Nanobody edits against prefoldin subunit 2

The target is prefoldin subunit 2 from Tylenchina: MANASADQQKIVEGFQKLREQQQQTVSEITRLEAELRENQTVLKNIETLDGNRRCFRQLGDTLVEHKVHELIVILGEVITKFKDRLKELNDQVVERGKEINSYKEKNNIRLLSQKDVLEIQKKQALEKISQIGKQEK

The starting nanobody, numbered sequentially along its chain: QVQLVESGGGLVQAGDSLRLSCAASGRDSGIYFLGWFRQAPGKERERVASINTLVNEIDYADSVKGRFTISRDNAKRTLYLQMNTLKPEDTAVYYCAARGNGPDVYWGQGTQVTVSS

All structures and binding changes here are computed predictions, not measurements.

1. Binder Arg99, in CDR3, hydrogen-bonds to target Asn90 and rests against Val93. Does R99Y weaken or strengthen the predicted association? It weakens it greatly. The candidate has no reliable docked position, perhaps because a rigid ring cannot copy the way arginine lays a flexible chain along valine while reaching a polar partner.

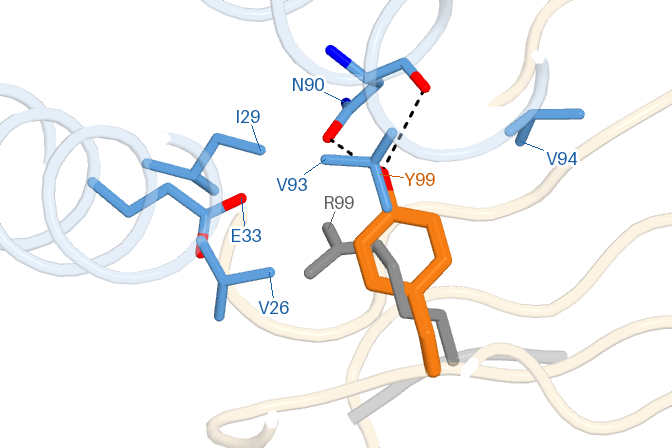
R99Y near target Asn90 and Val93, with the old side chain gray, the new one orange and target residues blue. Throughout, dashed lines are the polar contacts of just the one model drawn; a bond that most other predictions lack is treated as absent in the text.

2. Binder Phe33, in CDR1, lies against target Asn90. Is F33Q predicted to be affinity-enhancing, affinity-reducing or neutral? Strongly affinity-reducing. Its placement on the target is uncertain, which suggests that a slim polar side chain cannot replace the broad aromatic surface here.

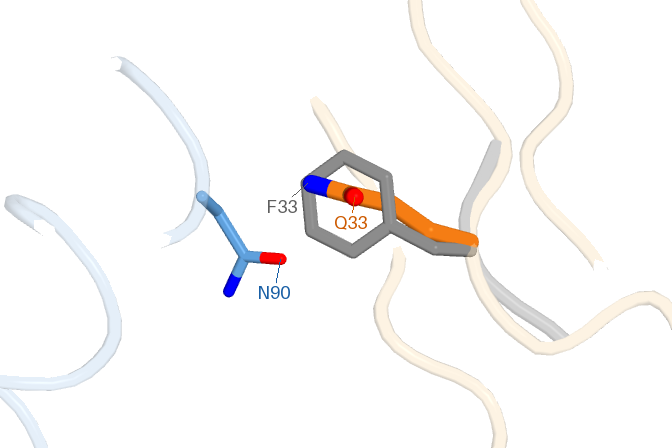
F33Q laid onto the earlier design's pose, beside target Asn90.

3. Binder Val55, in CDR2, touches target Glu33 and Leu36, and its backbone hydrogen-bonds to Gln40. Is the V55L candidate predicted to bind more strongly than the best design so far, still the starting sequence? No, far more weakly. No dependable binding arrangement emerges. Leucine is also hydrophobic but reaches farther, so the likely problem is fit.

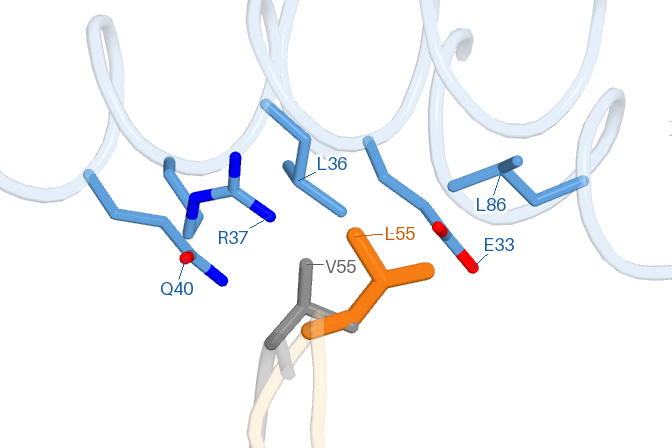
V55L laid onto the earlier design's pose, near target Glu33, Leu36 and Gln40.

4. V55Q replaces the same valine, which sits against target Glu33 and Leu36, with a longer polar residue. How does it change predicted affinity? It probably lowers it sharply. This candidate also lacks a trustworthy placement. Together with leucine, it suggests that the site prefers a compact side chain.

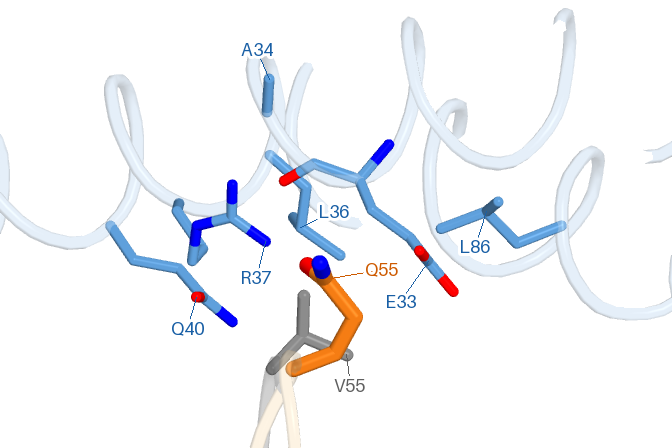
V55Q laid onto the earlier design's pose, near target Glu33, Leu36, Arg37 and Gln40.

5. F33Y adds a hydroxyl to the binder ring that meets target Asn90. Is this candidate a stronger binder in the prediction? Yes, and F33Y is carried forward. Tyr33 still lies against Asn90, while binder Asp59 gains a salt bridge to target Lys87. Keeping the ring probably preserves the packing that glutamine could not supply, though the contacts show no direct role for the hydroxyl.

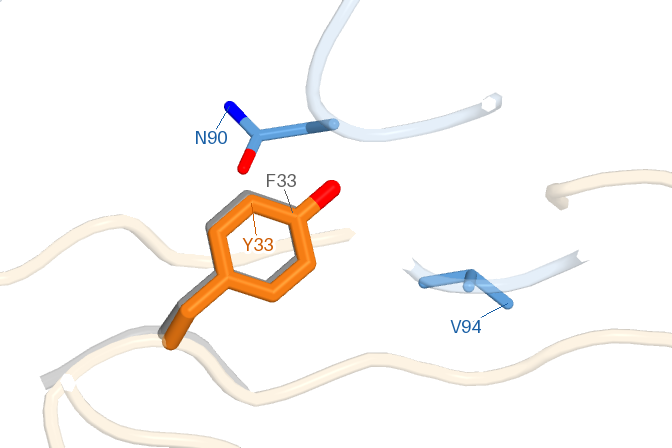
F33Y beside target Asn90 and Val94.

6. Binder Asn52, in CDR2, hydrogen-bonds to target Glu33. Does N52D weaken or strengthen the modelled association? It weakens it greatly, and the candidate cannot be placed with confidence. Aspartate has nearly the same shape, but it probably fails by putting a negative charge where Glu33 had a hydrogen-bond donor.

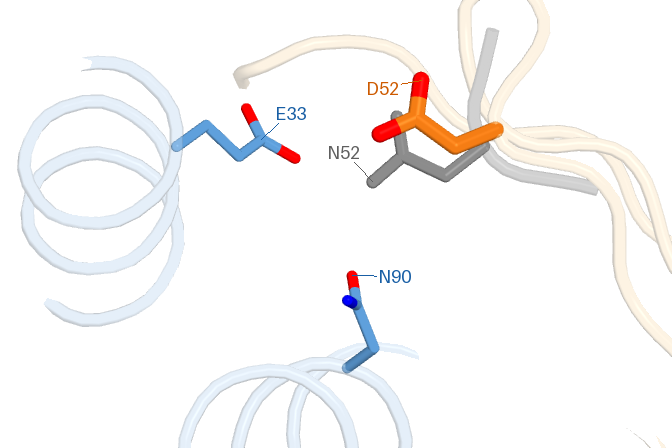
N52D laid onto the earlier design's pose, near target Glu33 and Asn90.

7. N52R swaps that same partner of target Glu33 for a long, positive residue. Should it be classed as enhancing, reducing or neutral for predicted affinity? Affinity-reducing. Arg52 meets target Leu86 instead of pairing with Glu33, and binder Tyr32 loses its hold on Glu33 too. New contacts from binder Tyr33 to target Val94 and binder Glu57 to target Gln40 apparently do not compensate. Arginine seems too long to use its favorable charge here.

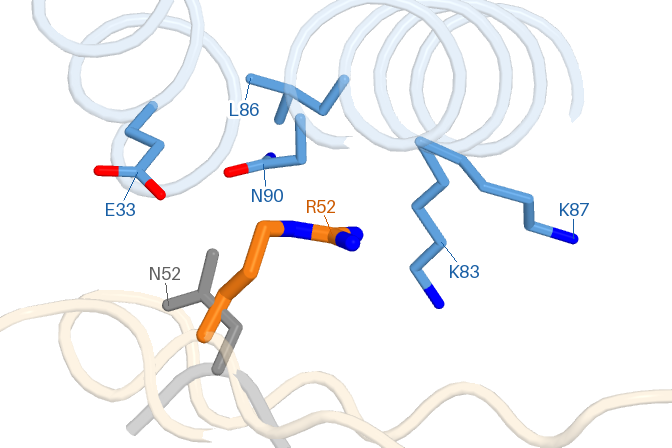
N52R among target Glu33, Leu86, Lys87 and Asn90.

8. Binder Leu54, in CDR2, only grazes target Glu33 and Arg37. Is the L54Y candidate predicted to bind more strongly than the best design so far? No, about equally, so the edit is not kept. Tyr54 settles against both residues, and binder Asn101 gains a hydrogen bond to target Thr30. There seems to be room for a ring, but little reward for covering these charged side chains.

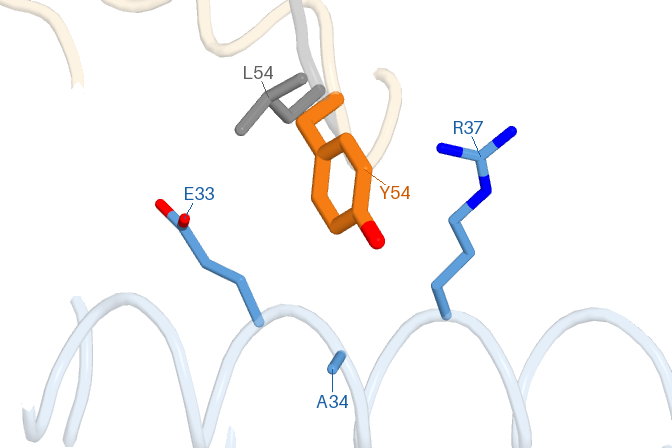
L54Y near target Glu33, Ala34 and Arg37.

9. In the design carrying F33Y, binder Val55 touches target Glu33, Leu36 and Arg37. How does V55L change predicted affinity in this setting? It probably lowers it. Leu55 keeps Glu33 and Arg37 but loses Leu36, although binder Glu57 gains a hydrogen bond to target Gln40. Valine's shorter shape appears to fit better against the hydrophobic Leu36.

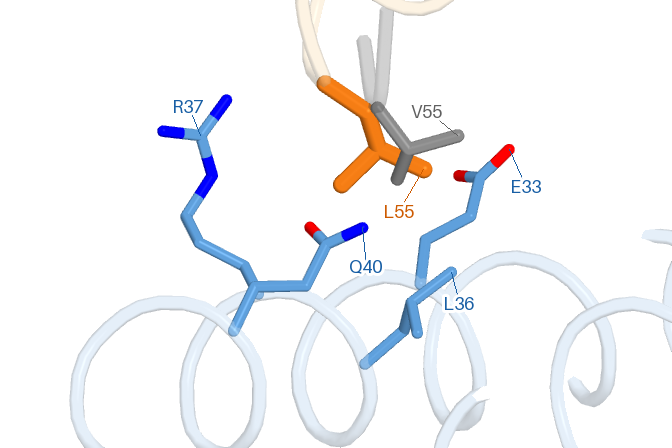
V55L near target Glu33, Leu36, Arg37 and Gln40.

10. Binder Tyr32, in CDR1, both presses against target Glu33 and hydrogen-bonds to it. Is the Y32F candidate expected to be a stronger binder? No, a much weaker one. Phe32 hardly reaches Glu33. Since only the hydroxyl is removed, its bond to the carboxylate probably anchors the ring.

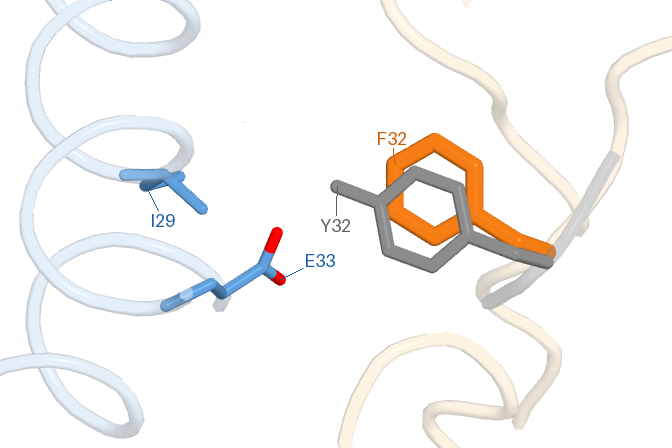
Y32F beside target Ile29 and Glu33.

11. Binder Gly102, in CDR3, makes only faint contact with target Gln23 and Val26. Does G102T weaken or strengthen the predicted association? It strengthens it, and joins F33Y in the best design so far. The contacts do not explain the gain: Thr102 remains marginal, binder Asp59 loses its salt bridge to target Lys87, and binder Asn101 loses its backbone hydrogen bond to target Gln23. Threonine may stiffen the loop in a useful shape.

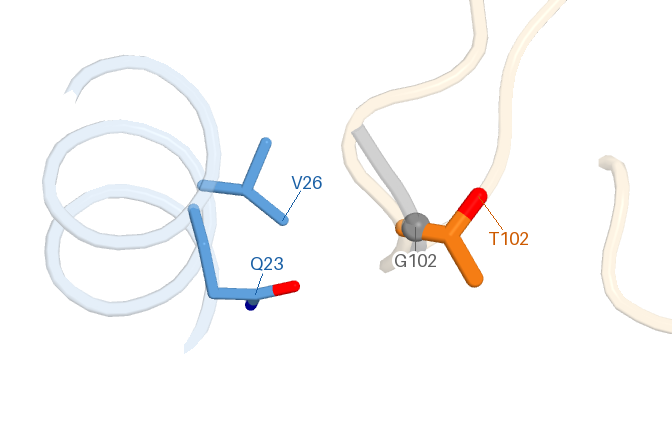
G102T near target Gln23 and Val26.

12. V55R puts a long, charged residue where binder Val55 meets target Glu33 and Leu36 and bonds through its backbone to Gln40. Is its predicted effect on affinity enhancing, reducing or neutral? Strongly reducing. Arg55 retains only Leu36. Binder Tyr32 lets go of target Glu33, and binder Glu57 no longer lies against target Lys83. As with the other longer replacements, the extra reach probably disturbs a close fit.

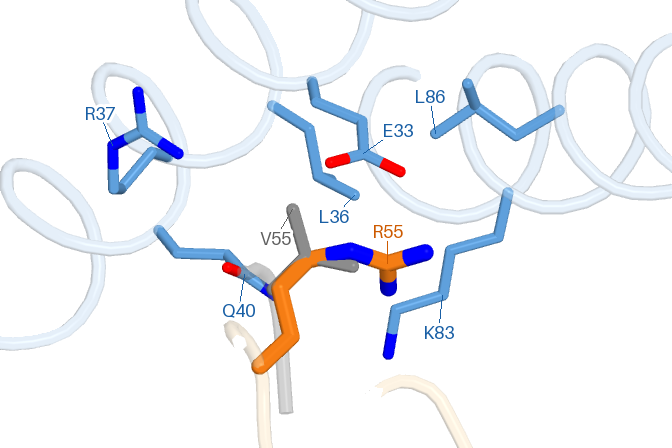
V55R among target Glu33, Leu36, Gln40 and Lys83.

13. Binder Asp104, in CDR3, forms a salt bridge with target Arg19. Is the D104G candidate predicted to bind more strongly than the best design so far? No, more weakly. Gly104 has no consistent target contact, and the nanobody docks differently. Losing the charge pair, loosening the loop, or both could be responsible.

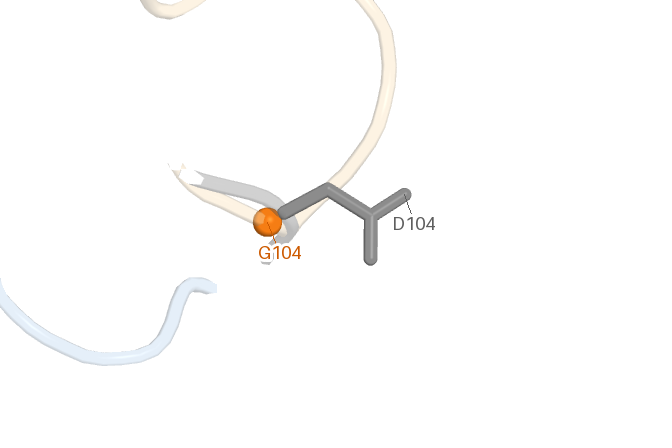
D104G with the old binder laid onto the new pose, where no target residue is close enough to be drawn.

14. Binder Asp59, in CDR2, now only brushes target Lys87. How does D59Y change predicted affinity? It probably lowers it substantially. Tyr59 lies against Lys87, but binder Arg47 loses its contact with that lysine, and binder Val105 comes away from target Val93 and Gly97. The ring may displace better contacts, and it also removes a charge that complements lysine.

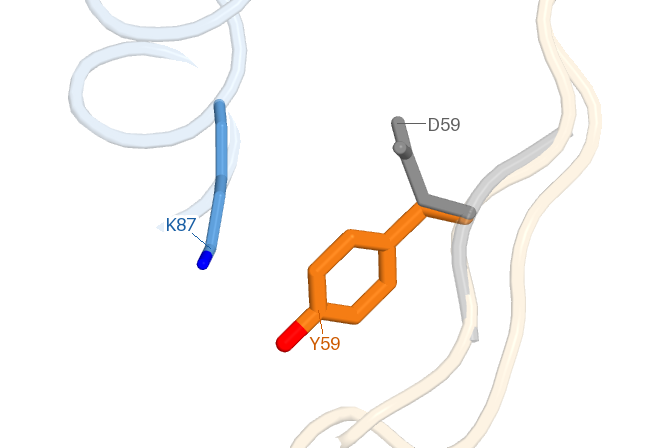
D59Y beside target Lys87.

15. L54N puts a small amide in place of binder Leu54, which skims target Glu33 and Arg37. Is this candidate a stronger binder in the prediction? Yes, and the edit is kept. Asn54 hydrogen-bonds to Glu33 and makes a backbone hydrogen bond with Arg37. Binder Asn101 also bonds to target Thr30, and binder Trp107 to the backbone of target Val94. The Thr30 bond appeared with L54Y without benefit, so a better explanation may be that this charged patch rewards hydrogen bonding over bulk.

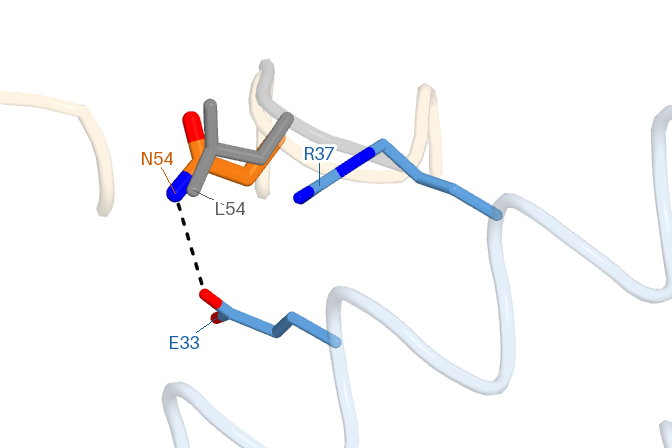
L54N beside target Glu33 and Arg37.

The best design overall combines F33Y, L54N and G102T, and is predicted to bind far better than the start, with a confidently modelled interface.

Its sequence is: QVQLVESGGGLVQAGDSLRLSCAASGRDSGIYYLGWFRQAPGKERERVASINTNVNEIDYADSVKGRFTISRDNAKRTLYLQMNTLKPEDTAVYYCAARGNTPDVYWGQGTQVTVSS

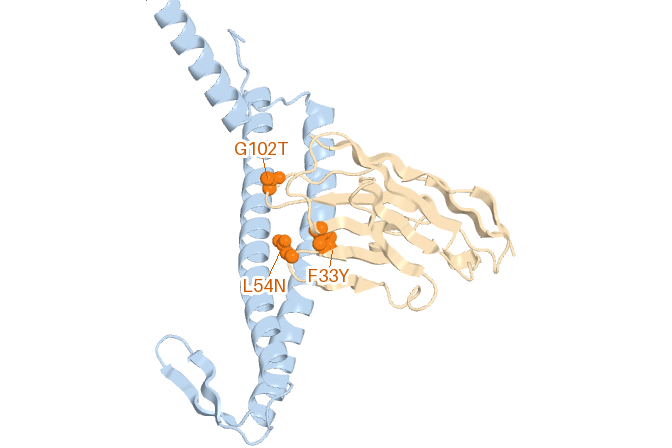
The whole final complex, with the target pale blue, the binder pale orange and side chains that differ from the start as orange spheres.

On this helical surface, the predictions favor neutral hydrogen-bond donors around target Glu33, supplied by binder Tyr32, Asn52 and Asn54. They favor compact Val55 against target Leu36, an aromatic residue at binder position 33, preferably tyrosine, against target Asn90 and Val94, and Arg99 spanning target Asn90 and Val93. Threonine is preferred to glycine at binder position 102, for reasons that remain unclear.

Complementary charges complete the modelled interface: binder Asp104 with target Arg19, and binder Asp59 with target Lys87, a pair that is present again in the final design. Binder Glu57, Arg47 and Arg45 likewise pair with target Lys83, Asp91 and Glu95, while binder Phe37, Val105 and Trp107 cover target Val94, though none of these positions is tested by an edit.

The predictions argue against either charge at binder position 52, longer side chains at 55, tyrosine at 59 or 99, and removing the Tyr32 hydroxyl, the ring at 33 or the Asp104 side chain.